Recognition of a prephenate dehydratase by a minibinder

The target is prephenate dehydratase from Chytridiomycetes.

Target sequence: MPKTAFQGISGSYSEAALIALGGQYGQLGALEPIGLETFEKCFEAVNSRTVDLAFLPFENSMNGTFHKNYDLLLTSGLIIVGEWSSRETHVLAALPGATLQNIREIRSQSEVIQQCSKFLSSLTNVNVIQGFDTAGSASYIQTNSLHNAAAICSELAAQRYGLTSLLKVGIEDDVNVTRYLLIGRQPVQPQRHESPRTSVSVVLKNIPGAFFRALSCFSLRDLNISKIESRASARTITLSTPWEYVLYIDVDGSTSDTAVARAVANLEEYGVVKVLGSYPRYIPSIDAPLSHRGIGL

Starting binder sequence: MTNEEIFEKMKRFSRKELLDALNLLAKMEKKGLSEKERVKLLKEYIKQYPPEKQEILKEFYVEYFGEDDEVFKN

All structures and outcomes described here come from computational prediction of the binding interface, not from measurement.

Candidate 1. The R15I+E63D variant is predicted to engage the target more strongly than the starting binder, which is the initial reference. In the binder's second helix, R15 forms a salt bridge with target E59 but also lies against target K227, a like charge. I15 gives up both the bridge and the repulsion and rests along target S226, K227 and I228, a stretch of strand that plausibly suits a nonpolar side chain. In the fourth helix, E63 contacts target F212, whereas D63 makes a hydrogen bond between its backbone and that of target G209. The whole pose shifts, and binder E29 gains a salt bridge with target R213. Neither replacement can be credited separately, and both pass into the new reference.

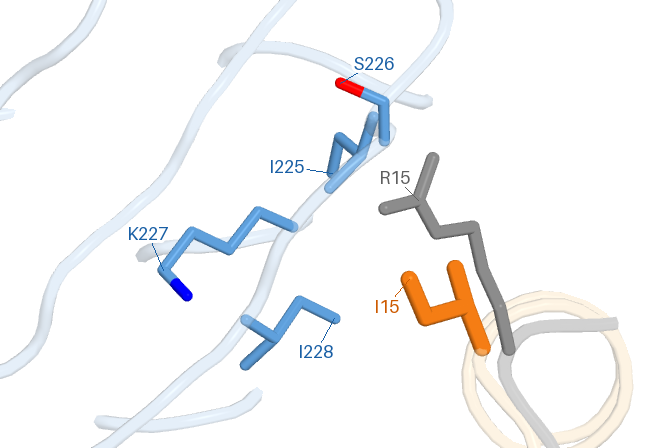
R15I beside target I225, S226, K227 and I228, with the old binder laid onto the new pose; in close-ups the old side chain is gray, the new one orange and the target's residues blue. The close-ups each come from a single predicted structure, whose polar contacts are dashed; the description keeps to bonds found in a majority of the models.

Candidate 2. The L22Q variant is predicted to bind more strongly than the reference. Binder L22, in the second helix, lies against F212, L215 and S216 on a target helix. Glutamine keeps all three contacts and adds hydrogen bonds to target S216 and S219, while binder L19 picks up target L215. The likely lesson is that a bulky, wholly nonpolar leucine is an imperfect match for a patch bordered by serine hydroxyls. L22Q is carried forward.

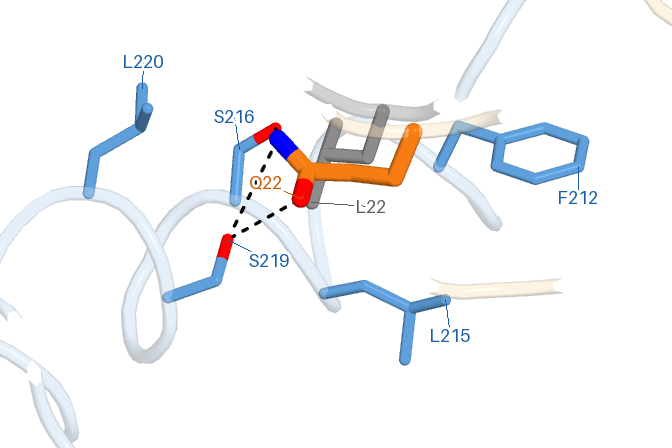
L22Q with target F212, L215, S216, S219 and L220.

Candidate 3. If K11L is tested, it should come out behind the reference in predicted binding. K11, in the binder's first helix, only grazes target S230, and leucine makes no lasting contact with the target. So small a difference in contacts does not explain the decline. The binder keeps K11.

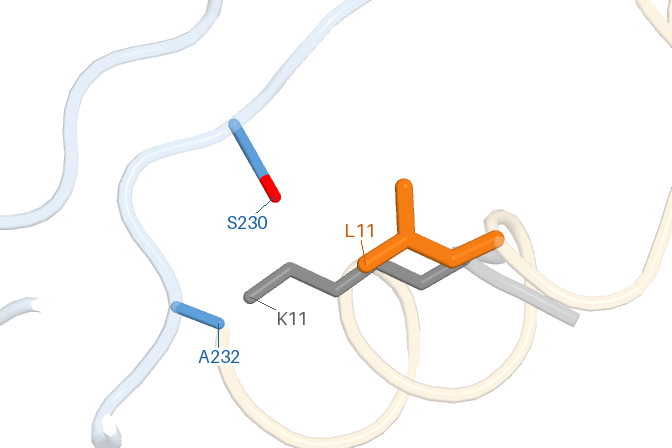
K11L near target S230 and A232.

Candidate 4. E4M+I15Q+A21W+Y64S in the binder is expected to lower affinity for the target sharply. No reliable pose emerges, so only the former contacts can be described. E4, in the first helix, touches and hydrogen bonds to target Y245. In the second helix, I15 lies on target K227 and I228, and A21 just reaches target F212. Y64, in the fourth helix, covers target G209, F212 and R213. Serine cannot supply the surface of that ring, and tryptophan may crowd the space held by alanine, but the loss cannot be assigned to any one replacement. The reference stands.

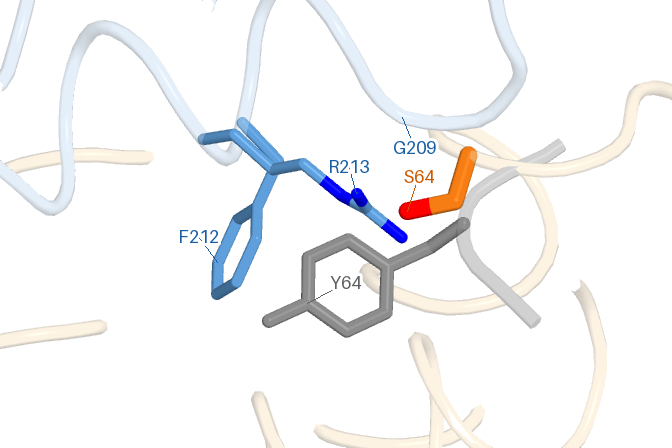
Y64S with target G209, F212 and R213.

Candidate 5. Taken on its own, Y64Q appears to disfavor binding strongly in the prediction. The binder's tyrosine lies across target G209, F212 and R213 and makes a backbone hydrogen bond to R213, while glutamine merely brushes these residues. The effect spreads: binder E4 loses its hydrogen bond to target Y245, and binder L18 and L19 lose target F212 and L215, respectively. A flexible amide seems a poor substitute for a broad, flat ring, which may also help seat the rest of the binder. Y64 stays.

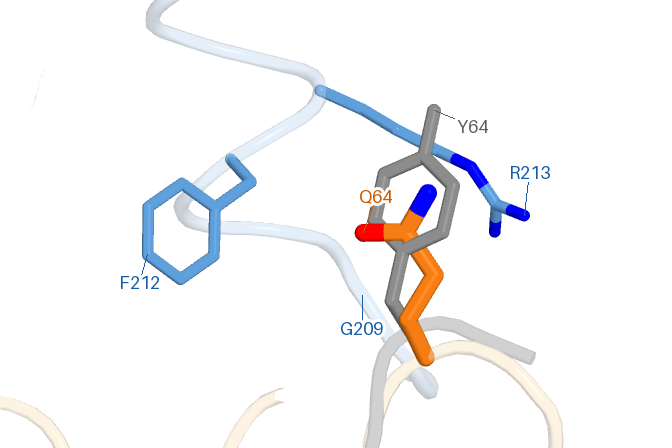
Y64Q with target G209, F212 and R213.

Candidate 6. Predicted binding with E4Q+F7V+M10G+E29P worsens greatly, and the model finds no trustworthy placement for the binder. In the reference, the first helix sets E4 on target Y245, F7 among target L204, F211, S230, Y245 and L247, and M10 on target F211, I228 and E229. Binder E29, in the second helix, pairs with target R213. Valine and glycine remove much of the nonpolar bulk that meets the target, and proline removes the salt bridge. Glycine and proline also tend to destabilize helices. Any of these effects could contribute, and none of the replacements is kept.

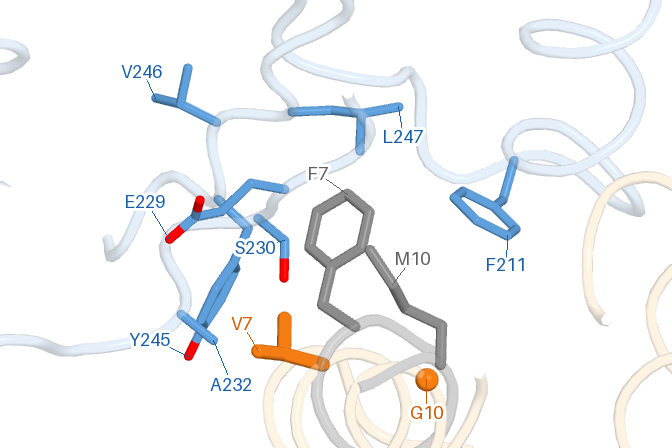
F7V+M10G with target F211, E229, S230, A232, Y245, V246 and L247, the variant laid onto the earlier design's pose.

Candidate 7. The M1F+I6L+I15T+Y64L variant is modelled as engaging the target far less strongly than the reference. At the binder's N terminus, F1 skims target N206 as methionine does, and L6 keeps isoleucine's contact with target F211. T15 stays on target K227 and I228 and adds a hydrogen bond to the I228 backbone. L64, however, retains only target F212 of the tyrosine's three partners. Binder F7 also leaves target L204 and F211 and meets target R231. The reduced coverage at binder positions 7 and 64 is a plausible cause, although this combination isolates nothing. The reference is unchanged.

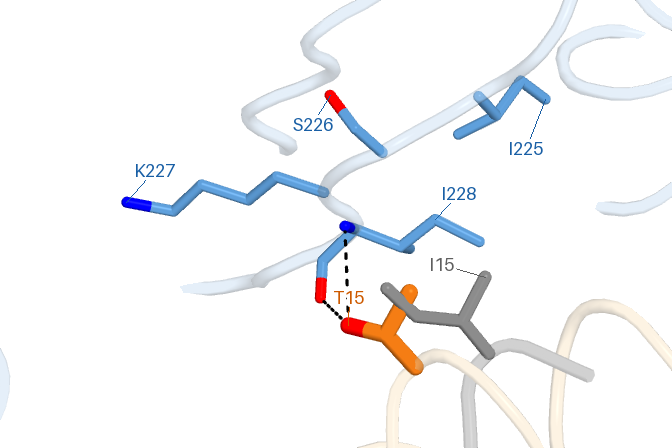
I15T with target I225, S226, K227 and I228.

Candidate 8. The Y64P variant is expected to bind far less strongly than the reference, and its pose cannot be predicted with confidence. Proline has no aromatic face to lay over target G209, F212 and R213. It also lacks a backbone amide hydrogen and may distort the binder's fourth helix. Since glutamine already fares badly here, loss of the aromatic ring may be reason enough. Y64 is retained.

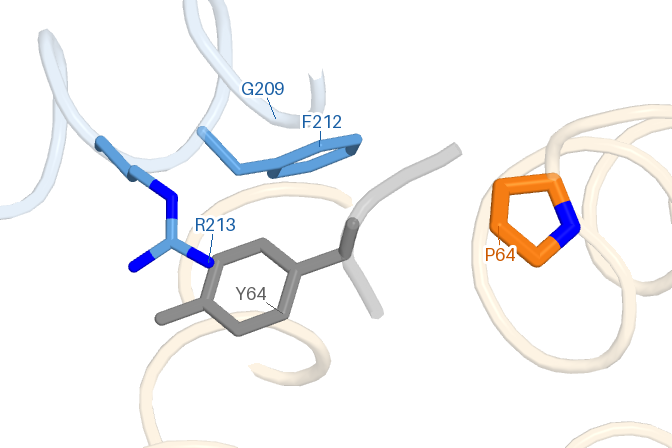
Y64P with target G209, F212 and R213, the variant laid onto the earlier design's pose.

Candidate 9. If E4D is tested, it should come out about level with the reference in predicted binding. Aspartate keeps the negative charge at this position of the binder's first helix but is one methylene shorter. It still touches target Y245, without the hydrogen bond that glutamate makes. That bond therefore seems to contribute little. The reference keeps E4.

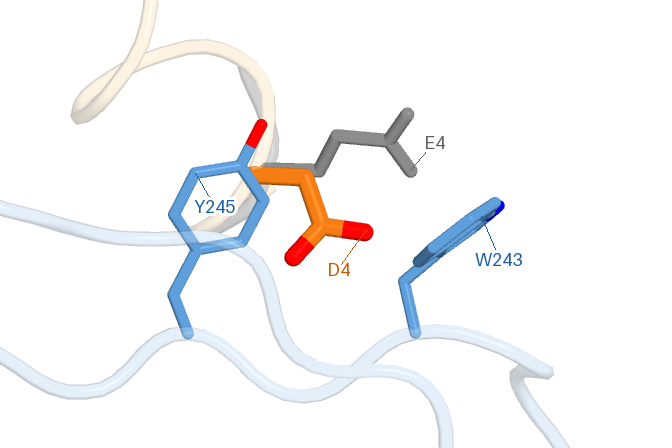
E4D with target W243 and Y245.

Candidate 10. F7M+L19P in the binder is expected to reduce affinity for the target severely. The prediction yields no dependable pose. In the reference, binder F7 sits in the largely nonpolar hollow formed by target L204, F211, S230, Y245 and L247, and binder L19 meets target L215 and I225. Methionine is nonpolar but lacks the rigid ring, and proline at position 19 may kink the binder's second helix. Either could account for the result, and both are discarded.

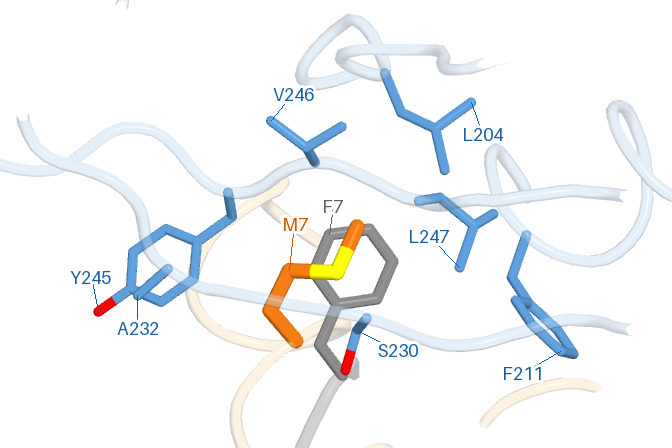
F7M with target L204, F211, S230, A232, Y245, V246 and L247.

Candidate 11. Taken on its own, Q22A appears to favor binding in the model. Alanine still touches target L215 and S216, but gives up target F212 and both of glutamine's hydrogen bonds to target S216 and S219. Neighboring binder residues make new contacts: N23 hydrogen bonds to target S219, L19 exchanges target L215 for S219, and I15 reaches target I225. Binder N3 loses a hydrogen bond to the backbone of target L204. With alanine ahead of glutamine and glutamine ahead of leucine, side-chain hydrogen bonds at position 22 seem dispensable. A small residue that favors helices may let the second helix settle better against the target. Q22A enters the reference.

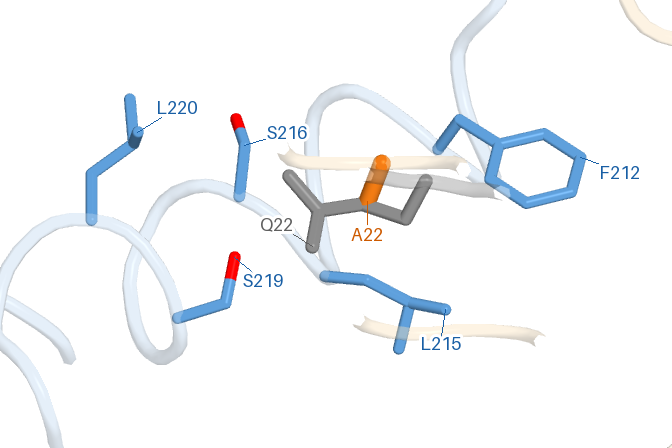
Q22A with target F212, L215, S216, S219 and L220.

Candidate 12. Computed binding with L24A holds at about the level of the reference. Position 24 lies in the binder's second helix, and neither leucine nor alanine makes a persistent contact with the target. Nearby, binder A22 trades its packing against target S216 for a backbone hydrogen bond to the same residue. The leucine's bulk is apparently not needed for the interface. The reference remains as it is.

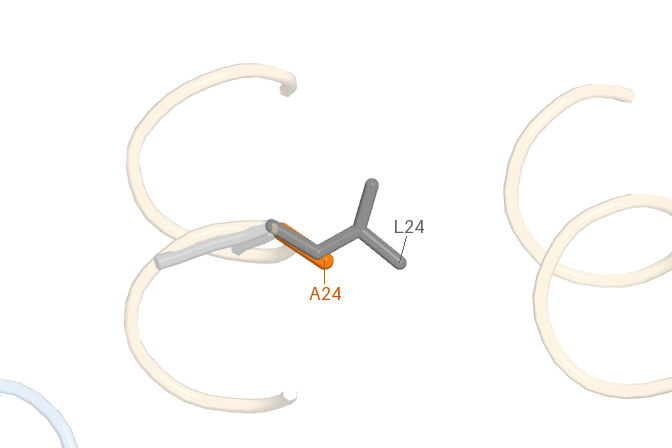
L24A, with no target residue close enough to be drawn.

Candidate 13. The Y64L variant is predicted to engage the target much less strongly than the reference. Leucine still touches target G209 and R213, but loses target F212 and the hydrogen bonds that Y64 makes to R213. Binder M10, L18 and A22 also lose their contacts with target E229, F212 and S216, respectively. Nonpolar character alone is thus insufficient, and a branched aliphatic side chain probably cannot span the patch as a ring does. This replacement could by itself explain much of the decline in candidate 7. The binder keeps Y64.

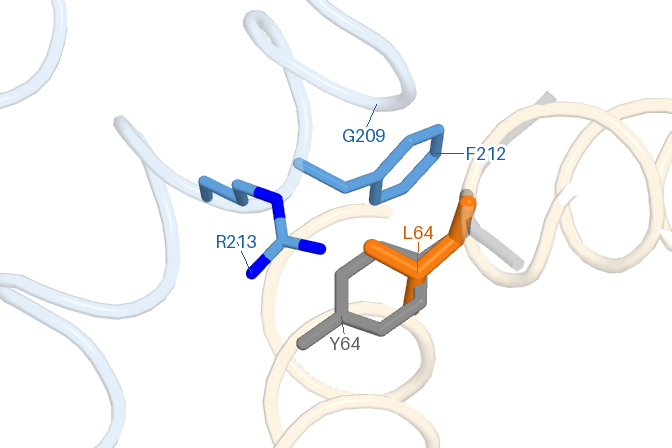
Y64L with target G209, F212 and R213.

Candidate 14. The Y64W variant is predicted to bind about as strongly as the reference. Tryptophan preserves the contacts with target F212 and R213 and the backbone hydrogen bond to R213. It loses target G209 and the second hydrogen bond to R213, while binder E4 loses its bond to target Y245 and binder M10 leaves target E229, all at little apparent cost. Set beside glutamine, proline and leucine, this suggests that the site needs an aromatic face more than it needs the tyrosine hydroxyl. With no clear gain, Y64 remains.

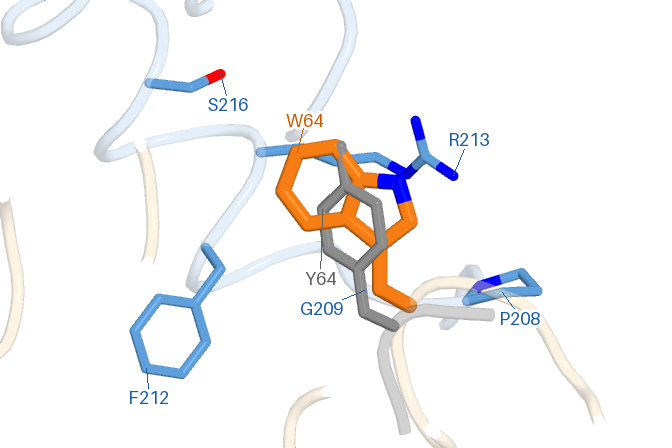
Y64W with target P208, G209, F212, R213 and S216.

Candidate 15. If M10V+G66E is tested, it should fall far behind the reference in predicted binding. Binder M10 extends from the first helix to target F211, I228 and E229, whereas the shorter valine reaches only F211. Binder I15 also loses target I225, S226 and K227, and a few new contacts, such as binder A26 with target S219, do not appear to compensate. Position 66, in a binder loop, has no stable target contact as glycine or glutamate. Lost reach toward the target strand is a reasonable explanation, but replacing a loop glycine could also alter the binder's shape. Neither replacement is adopted.

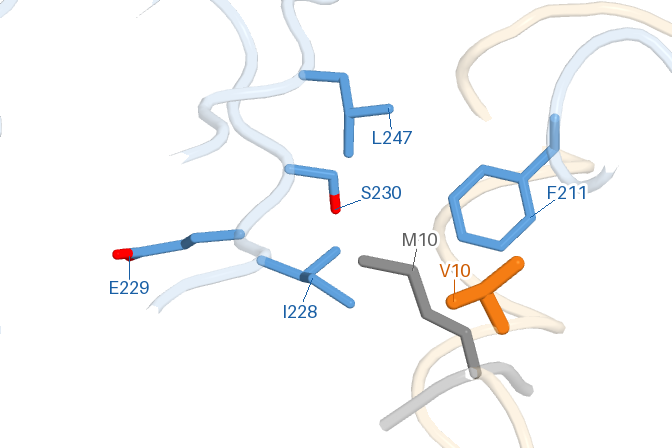
M10V with target F211, I228, E229, S230 and L247.

Candidate 16. E4K+I6M+L19V+L24A in the binder is expected to raise affinity for the target. K4 reverses the charge and touches target Y245 without a hydrogen bond, again suggesting that this bond is expendable. M6 keeps isoleucine's contact with target F211 and extends to F212. V19 keeps target I225 but loses S219, and A24 remains away from the target. Binder L18 gains target I228, while binder A22 loses its packing on target S216. Since L24A alone is about neutral, the gain probably involves the other three replacements, perhaps through fuller coverage of the target's nonpolar residues, but their shares are unresolved. All four are carried forward.

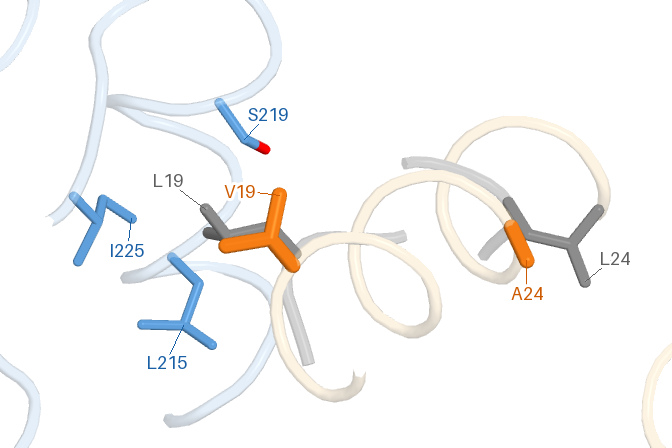
L19V+L24A with target L215, S219 and I225.

Candidate 16 is the best design overall. It differs from the starting binder by E4K+I6M+R15I+L19V+L22A+L24A+E63D, has a confidently modelled interface, and is predicted to bind far better.

Final binder sequence: MTNKEMFEKMKRFSIKELVDAANALAKMEKKGLSEKERVKLLKEYIKQYPPEKQEILKEFYVDYFGEDDEVFKN

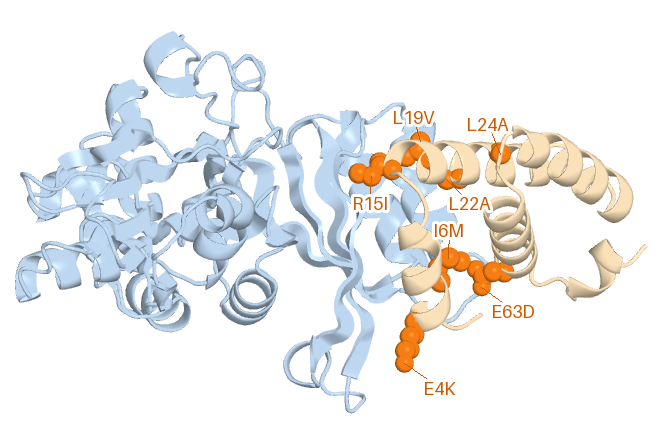
The whole final complex, with the target pale blue, the binder pale orange and the side chains that differ from the start as orange spheres.

For this target, the predictions favor broad nonpolar coverage of F211, F212 and the adjoining strands. The clearest preference is for an aromatic residue, tyrosine or tryptophan, at binder position 64, against target F212 and R213. Phenylalanine at binder position 7 fills the hollow around target L204, F211, Y245 and L247, while methionines at 6 and 10 and leucine at 18 extend the contact over target F211, F212 and I228. Isoleucine at binder position 15 and valine at 19 meet the target strand region from I225 to I228. The support for these residues other than 64 comes from contacts and combined replacements, so it is less certain. Alanine is the preferred residue of those tried at binder position 22, facing target L215 and S216. At the margins, binder N23 and E29 provide polar partners for target S219 and R213, while binder positions 4 and 24 tolerate change.

The predictions argue against glutamine, leucine or proline at binder position 64 and against leucine at 11. More tentatively, they discourage losing the ring at 7, shortening the side chain at 10, placing a positive charge beside target K227, and putting proline or glycine into the contacting helices. They favor a close fit over the pursuit of individual side-chain hydrogen bonds.